Mutating a minibinder against ribosomal protein bS6

The target is small ribosomal subunit protein bS6, from the Terrabacteria group: MTKYEILYIIRPNIEEEAKKALVERFDSILTDNGAANLESKDWETRKLAYEIQDFREGIYHIVTLEAATDSEALSEFDRLAKINGDILRHMITKVEA

The starting design is a helical minibinder of 85 residues: NRKEKYIRKLKEKLEEYERLLERFEEKLDEDDADDEERELISEYEFYVTVFLYLLSRAEEYSIRQLKHRANVLEMKISKAARKLQ

Predicted starting complex, target first:
Amino acid sequence: MTKYEILYIIRPNIEEEAKKALVERFDSILTDNGAANLESKDWETRKLAYEIQDFREGIYHIVTLEAATDSEALSEFDRLAKINGDILRHMITKVEA
Amino acid sequence: NRKEKYIRKLKEKLEEYERLLERFEEKLDEDDADDEERELISEYEFYVTVFLYLLSRAEEYSIRQLKHRANVLEMKISKAARKLQ
């Protein structure tokens, strides 16, 4: 089991119930495909902490999980996130070097 | 201590990334960016924001973990910036 972290941005003009459903759906994609010890939370916000320019804001969501290197959790997340119009960006990072 | 020195270096890099972001924002404000450039600026902002998140959690990582994660982000940030310049 390897520890991973996923950050993804949800578009800012999404309705709250649709956002909740989106987060729950993508959490389930991970757990249904072998992820364990899932922690899923909004980090919030948006702009850089140093208050520089008013760029595109978005809802930043953070997921930490554990998965086997051969599990389909990460590849399925990546595939579905790429085609979901409400997810603007995502990055999957292995926590260990 | 080594970790504190490294974190200070990362904060300096963040400041540099933010200054460059400001220049990219000026391009957007002037309506002087095509769709591809807008996408690249959005990518750049995303990676800088992830870099900020990493720094906000820096105490939770060993220096090895921090270096690994920062190096990945620096590479992505630099790649996007080169395409915009």
């Amino acid at each position: 089991m390897t520890k991973y972290e996923i950050l993804y941005i949800i578009r800012p003009n999404i309705e709250e119930e649709a956002k909740k459903a989106l987060v729950e759906r993508f959490d389930s994609i991970l757990t249904d495909n072998g992820a364990a010890n899932l922690e899923s939370k909004d980090w919030e916000t948006r702009k850089l902490a140093y208050e520089i320019q008013d760029f595109r804001e978005g809802i930043y969501h953070i997921v930490t999980l554990e998965a086997a290197t051969d599990s389909e959790a990460l590849s399925e997340f990546d595939r579905l996130a790429k085609i979901n119009g409400d997810i603007l960006r995502h990055m999957i990072t292995k926590v260990e070097a | 201590n080594r970790k504190e020195k490294y974190i200070r270096k990362l904060k300096e890099k963040l400041e540099e990334y933010e200054r460059l972001l400001e220049r990219f924002e000026e391009k957007l404000d002037e309506d002087d960016a095509d769709d591809e450039e807008r996408e690249l600026i959005s990518e750049y902002e995303f990676y800088v924001t992830v870099f900020l998140y990493l720094l906000s959690r820096a105490e939770e990582y060993s220096i090895r973990q921090l270096k690994h994660r920062a190096n990945v982000l620096e590479m992505k940030i630099s790649k996007a910036a080169r395409k915009l310049q």

The binder's second and third helices lie across the target's sheet, where Leu7, Ile9, Trp43, Tyr60, Ile62 and Met91 form a hydrophobic face bordered by Glu5 and Arg89. Every structure and effect here comes from computation, with nothing measured. Each mutant is compared with the working design, the best so far. Mutations are always in the binder.

Q: Leu21, in the first helix, has no stable contact with the target. What does Leu21→Ile do?

A: It is predicted to be neutral. The binder shifts, with Ile21 only grazing target Asp54, and the leucine stays.

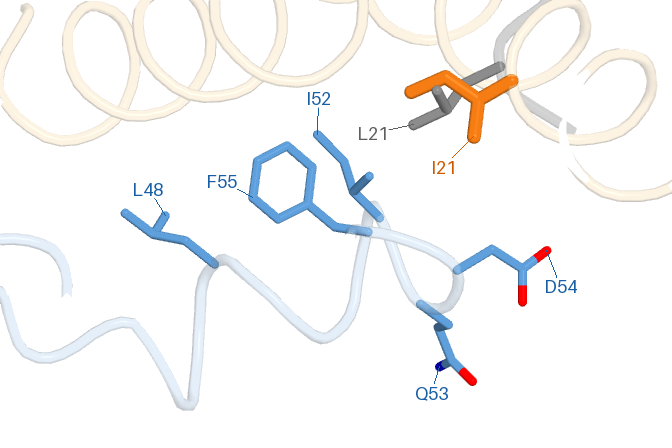
Leu21→Ile near target Leu48, Ile52 and Asp54, with the old side chain gray, the new one orange and target residues blue. Each close-up shows one of several predicted models, with close polar atoms joined by dashes; the text follows the consensus of the predictions, so the two can differ.

Q: Leu14 has no lasting target contact, while Glu39, in the second helix, makes a salt bridge and a backbone hydrogen bond with target Arg89. What follows from Leu14→Val with Glu39→Leu?

A: The mutant scores below the working design. Val14 finds no partner, and Leu39 hardly reaches Arg89. Losing the charge pair is a likely cause, though the valine may contribute.

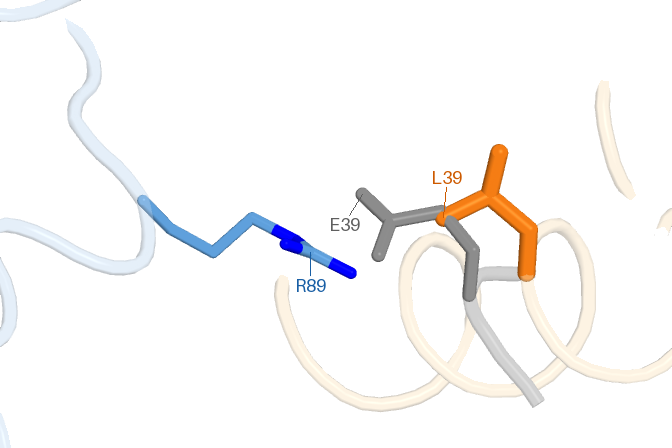
Glu39→Leu beside target Arg89.

Q: Phe46, in the second helix, nestles among target Ile9, Tyr60, Arg89, His90 and Met91. Tyr61, in a loop, rests on target Val95. How do Phe46→Tyr and Tyr61→Phe fare?

A: Together they are predicted to impair binding. Tyr46 hydrogen-bonds to the target's Met91 backbone but leaves Tyr60, Phe61 loses Val95, and the binder shifts. The added hydroxyl may fit poorly, but either mutation could be responsible.

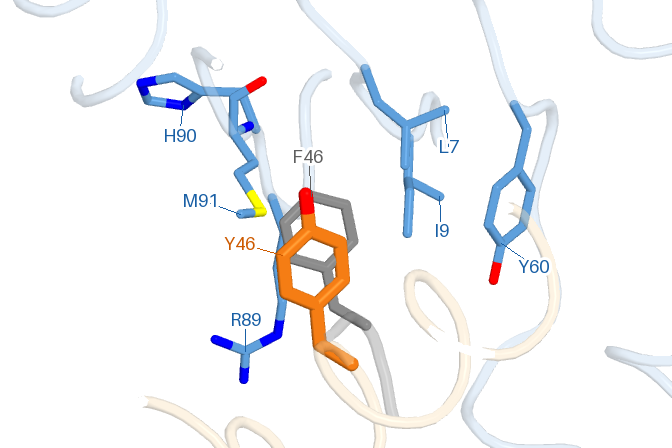
Phe46→Tyr among target Ile9, Tyr60, Arg89, His90 and Met91.

Q: Arg57, in the second helix, sits near a like charge, target Lys41. What is the effect of Arg57→Trp?

A: It is predicted to be deleterious. Trp57 merely brushes target Lys41 and Trp43, and binder Leu52 loses Trp43. The bulky ring may disturb nearby packing.

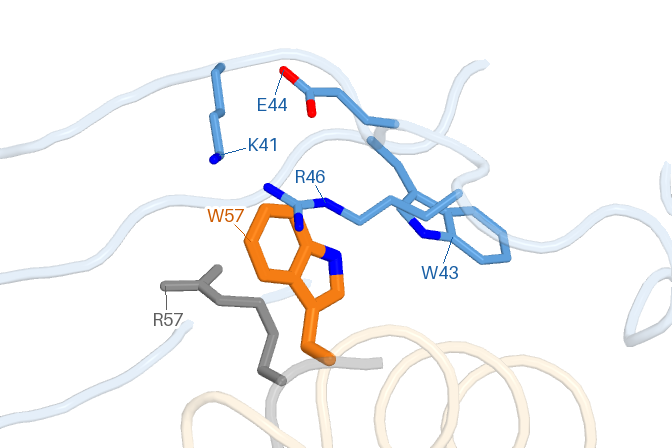
Arg57→Trp near target Lys41 and Trp43.

Q: Glu45, in the second helix, has no steady partner. Arg69, in the third, forms a salt bridge with target Glu5 and leans on Thr93. What about Glu45→Asp with Arg69→Gln?

A: This mutant is predicted to bind more tightly and becomes the working design. Asp45 meets target Ala49 and hydrogen-bonds to its backbone, while Gln69 hydrogen-bonds to Thr93. Shorter polar side chains may fit these spots better, although their contributions cannot be separated.

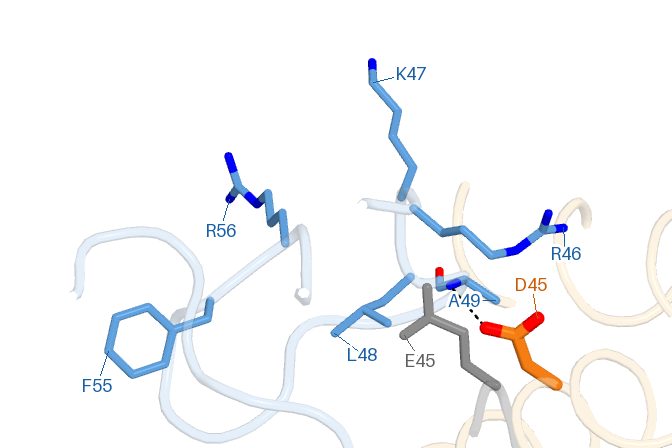
Glu45→Asp near target Arg46, Leu48 and Ala49.

Q: Leu73, in the third helix, lies against target Met91. How does Leu73→Asn compare?

A: It is predicted to be damaging. Asn73 scarcely contacts Met91, and binder Phe46 loses touch with target Leu7. A short polar amide is probably a poor cover for methionine.

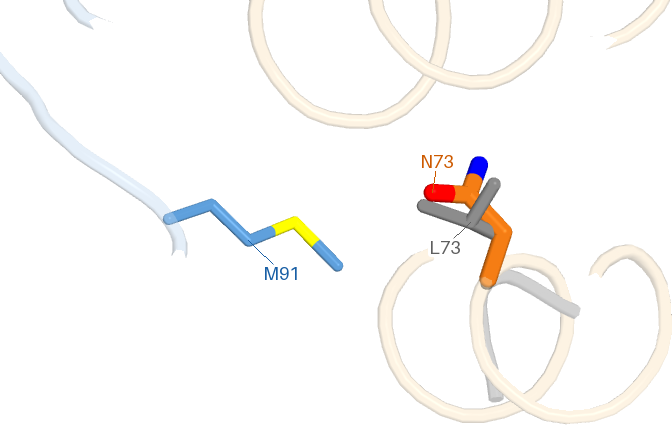
Leu73→Asn beside target Met91.

Q: Glu25, in the first helix, touches target Ala49. Thr49, in the second, fits against target Trp43, Arg46 and Tyr60. What comes of Glu25→Tyr with Thr49→Gln?

A: Weaker binding is predicted. The binder shifts, bringing Tyr25 onto target Ile52 and Phe55, while Gln49 keeps Tyr60 but trades Trp43 and Arg46 for Thr45. Binder Asp45 loses its hydrogen bond, and binder Leu28 and Arg38 leave target Tyr50. Either larger side chain may force the rearrangement.

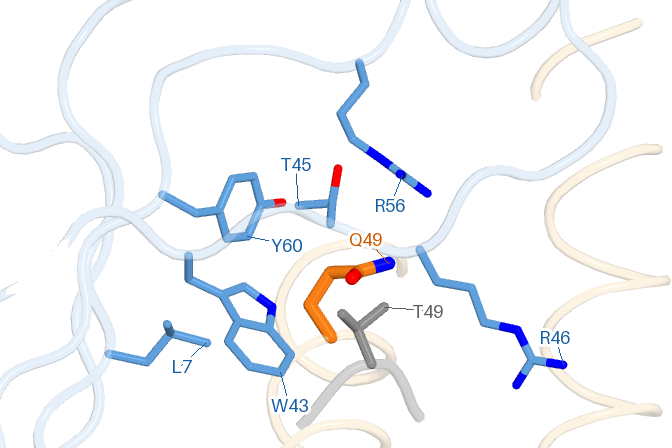
Thr49→Gln near target Trp43, Thr45, Arg46 and Tyr60.

Q: Binder Glu39 pairs with target Arg89, and nearby Ile41 just skims target Ala49. Where do Glu39→Arg and Ile41→Leu lead?

A: The pair scores below the working design. Leu41 reaches target Tyr50, but binder Leu28 leaves that ring, and Arg39 makes little contact with Arg89. Replacing an attraction with a like charge plausibly costs more than the leucine adds.

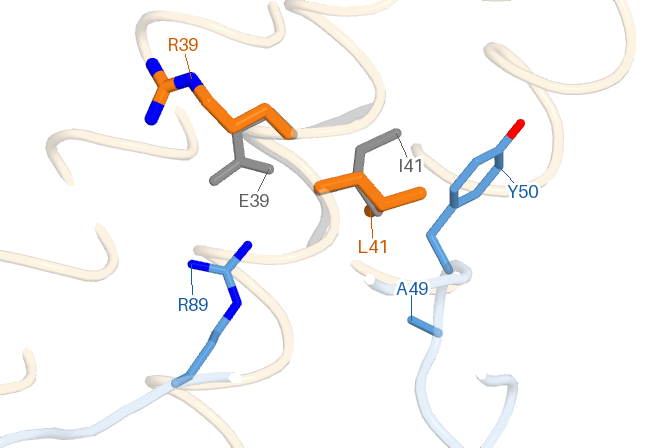
Glu39→Arg and Ile41→Leu near target Ala49, Tyr50 and Arg89.

Q: Tyr53, in the second helix, covers target Leu7, Trp43 and Ile62. What if Tyr53→Leu accompanies Glu39→Arg, at the Arg89 salt bridge?

A: The mutant is predicted to bind far more weakly. The bridge goes, and although Leu53 keeps the same partners, binder Thr49 loses target Trp43 and Phe46 loses His90. The drop exceeds that of the previous Arg39 mutant, suggesting that leucine cannot fill the aromatic ring's space.

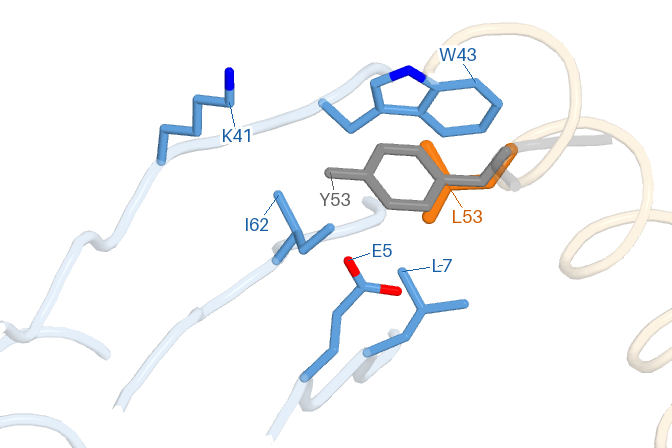
Tyr53→Leu among target Leu7, Trp43 and Ile62.

Q: Binder Phe46 sits amid target Leu7, Ile9, Tyr60 and Met91, and Leu52, further along its helix, rests on target Trp43. What do Phe46→Asn and Leu52→Val do?

A: They are predicted to be severely deleterious. No reliable bound arrangement emerges, so new contacts cannot be read. Shrinking both hydrophobic side chains, and making one polar, probably undermines the interface core.

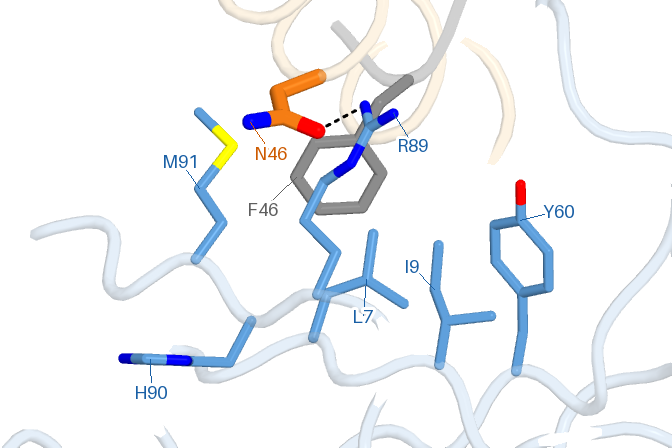
Phe46→Asn with target Leu7, Ile9, Tyr60, Arg89, His90 and Met91.

Q: Binder Glu25 touches target Ala49, and Arg38, in the second helix, lies along target Tyr50. How do Glu25→Val and Arg38→Ile perform?

A: They are predicted to be beneficial, and both are carried forward. Val25 contacts Ala49 and Tyr50, Ile38 keeps Tyr50, and binder Ile41 joins them, though binder Ser42 loses its hydrogen bond to target Arg89. Together they seem to give the loop's tyrosine a more hydrophobic cradle.

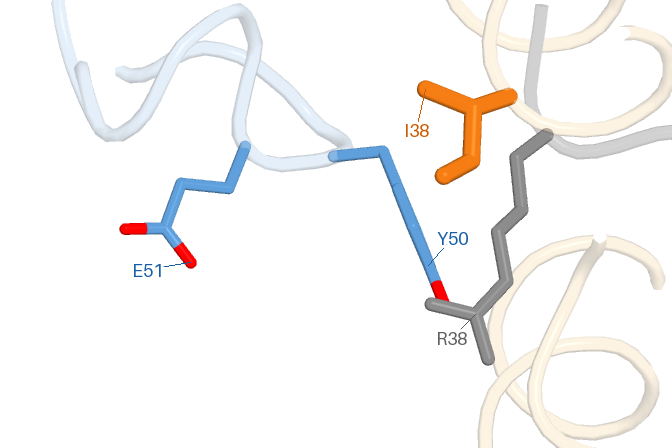
Arg38→Ile beside target Tyr50 and Glu51.

Q: Asp29, in the first helix, makes only glancing contact with target Tyr50. What does Asp29→His change?

A: The mutation is predicted to be tolerated, without gain, and is not kept. His29 settles against Tyr50, but that ring may already be adequately covered.

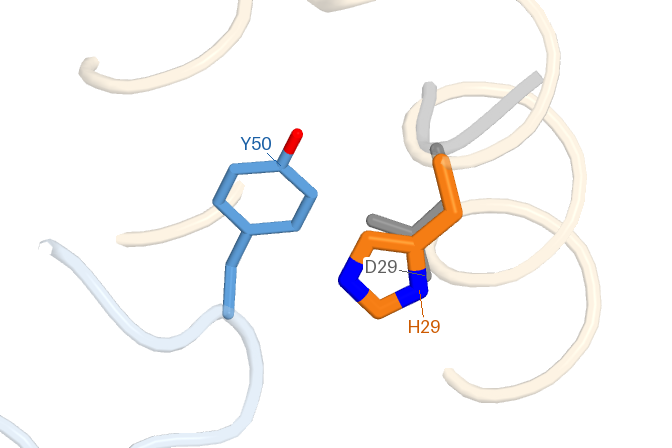
Asp29→His beside target Tyr50.

Q: Ala33, in a loop, grazes target Tyr50, and Ser42, in the second helix, contacts target Ile52. What results from Ala33→Glu with Ser42→Ile?

A: The combination is predicted to impair binding. Glu33 hydrogen-bonds to Tyr50 and Ile42 stays on Ile52, but binder Val25 loses target Ala49 and Ile41 loses Tyr50. Added bulk at either position may unseat the target loop.

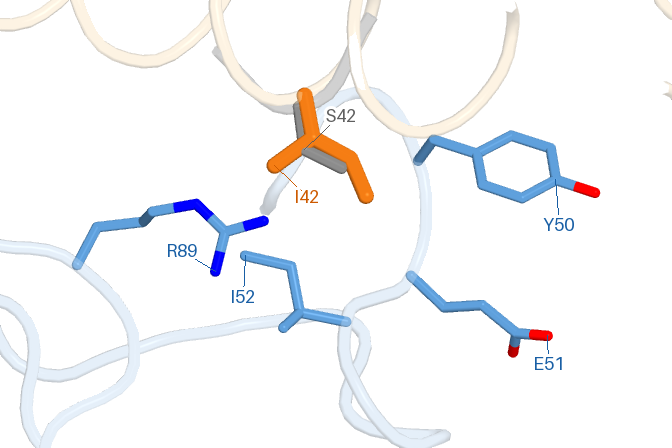
Ser42→Ile near target Tyr50, Ile52 and Arg89.

Q: Binder Tyr61 now hydrogen-bonds to target Glu5 and lies against it and Val95. How does Tyr61→Lys fare?

A: It is predicted to improve binding and joins the working design. Lys61 forms a salt bridge with Glu5, binder Gln69 hydrogen-bonds to the same glutamate, and binder His68 bonds to the target's Lys94 backbone. A positive charge appears to suit this acidic edge better than a ring.

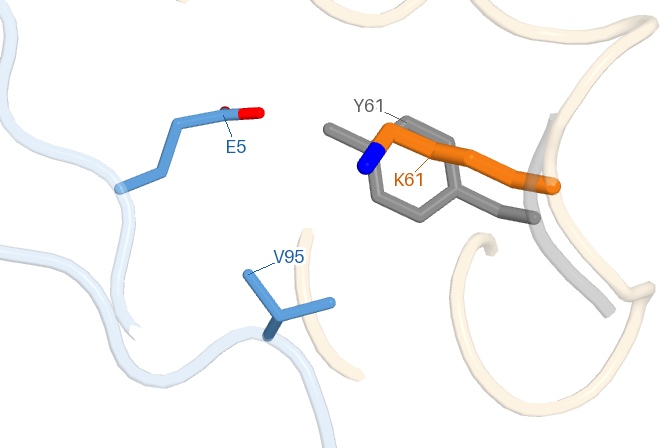
Tyr61→Lys near target Glu5 and Val95.

Q: In the third helix, Gln65 hydrogen-bonds to target Glu96 and Gln69 to target Glu5, and both touch Val95. What happens with Gln65→Arg and Gln69→Arg?

A: The mutant scores far below the working design. Arg65 bonds to the Glu96 backbone and Arg69 pairs with Glu5, yet both leave Val95, and binder His68 loses target Lys94 and Ala97. The long cations may crowd the target's tail, while Lys61 already offers Glu5 a counter-charge.

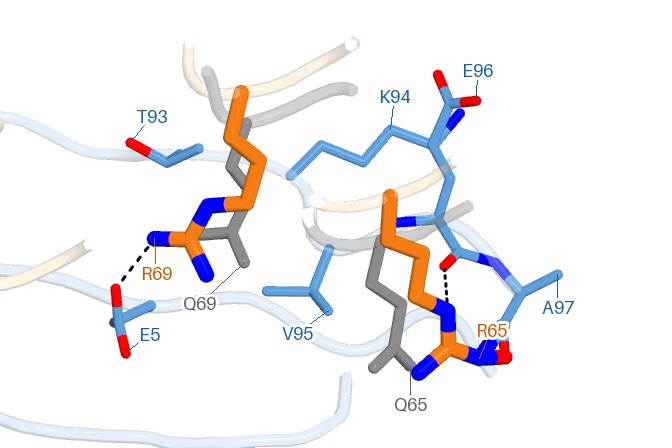
Gln65→Arg and Gln69→Arg near target Glu5, Val95, Glu96 and Ala97.

Q: Binder Arg57 now has no persistent target contact. What does Arg57→Met bring?

A: The predicted effect is neutral, and arginine is retained. Met57 also stays clear of the target. This position seems to accept a flexible chain, charged or not, more readily than the rigid tryptophan.

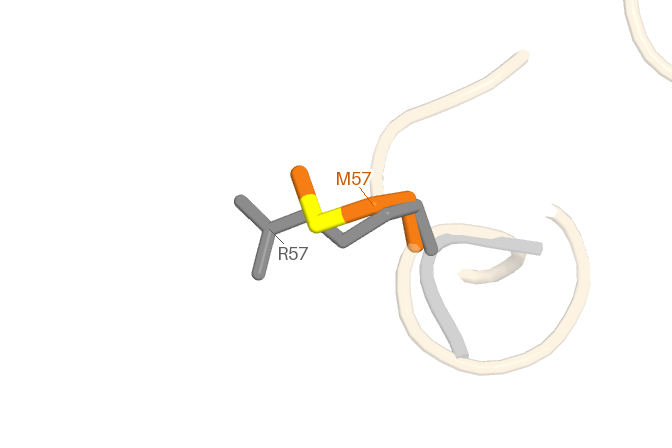
Arg57→Met, with no target residue close enough to draw.

Q: Binder Phe46 occupies the patch around target Ile9, Tyr60 and Met91, and Leu52 meets target Trp43. What about Phe46→Tyr with Leu52→Asn?

A: The pair is predicted to be highly damaging. Tyr46 keeps its neighbours and hydrogen-bonds to the target's Leu7 and Met91 backbone, but Asn52 abandons Trp43 and only brushes target Arg46. Uncovering the tryptophan probably hurts, and the tyrosine, present in an earlier weaker mutant, may too.

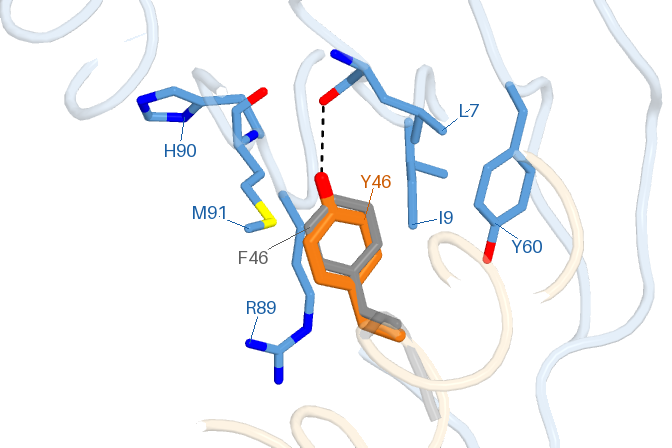
Phe46→Tyr among target Leu7, Ile9, Tyr60 and Met91.

Q: Binder Gln69 bonds to target Glu5 and touches Val95, while Leu73 covers target Met91. How do Gln69→Arg and Leu73→Val compare?

A: Much weaker binding is predicted. Arg69 makes a salt bridge with Glu5, but Val73 falls almost out of reach of Met91, and binder Gln65 and His68 lose target Val95 and Ala97, respectively. Both mutations are suspect, since arginine at 69 and a shorter residue at 73 each featured in earlier losses.

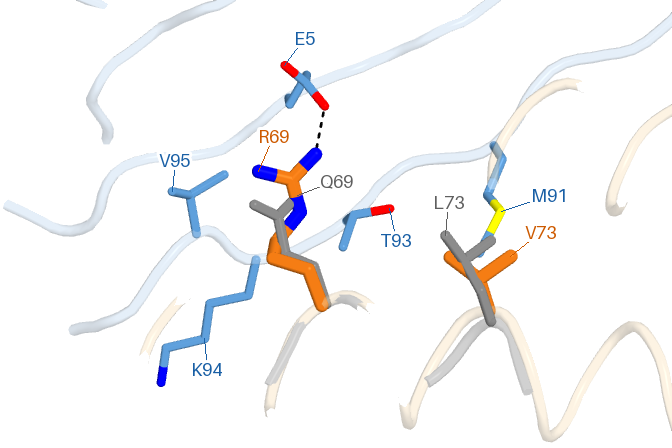
Gln69→Arg and Leu73→Val near target Glu5, Met91 and Val95.

Q: Binder Leu52 rests on target Trp43, and Lys67, in the third helix, has no stable target contact. What do Leu52→Ile and Lys67→Arg do?

A: They score about level with the working design and are not adopted. Ile52 holds on to Trp43 and Arg67 stays away from the target, so conserving size and character seems sufficient.

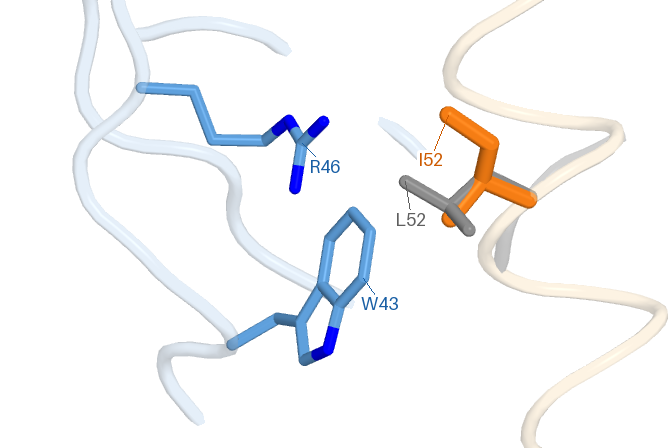
Leu52→Ile beside target Trp43 and Arg46.

The best design carries Glu25→Val, Arg38→Ile, Glu45→Asp, Tyr61→Lys and Arg69→Gln. It scores far above the start, with a confidently predicted interface: NRKEKYIRKLKEKLEEYERLLERFVEKLDEDDADDEEIELISEYDFYVTVFLYLLSRAEEKSIRQLKHQANVLEMKISKAARKLQ

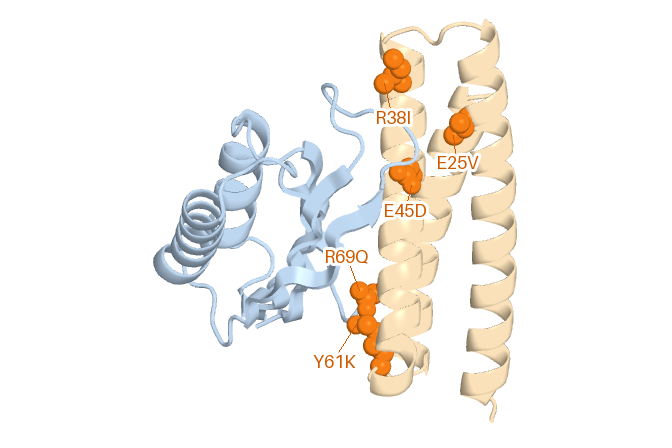
The final complex, with the target pale blue, the binder pale orange and the side chains that differ from the start as orange spheres.

On the target's sheet, the predictions favor a hydrophobic core: binder Phe46 among target Ile9, Tyr60 and Met91, binder Tyr53 over Leu7, Trp43 and Ile62, leucine or isoleucine at binder position 52 against Trp43, and binder Leu73 on Met91. At the target loop, they favor binder Val25, Leu28, Ile38 and Ile41 around Tyr50, with Asp45 bonding to the Ala49 backbone. At the edges, they favor binder Glu39 opposite target Arg89, Lys61 opposite Glu5, and glutamines at 65 and 69 beside the target's tail.

The predictions disfavor smaller or more polar replacements in the core, loss of the acid at binder position 39, tryptophan at 57, arginine at 69, and extra bulk at 42 or 49. Many of these preferences are inferred from paired mutations. Throughout, a new hydrogen bond or salt bridge offers little predicted benefit when the surrounding packing is lost.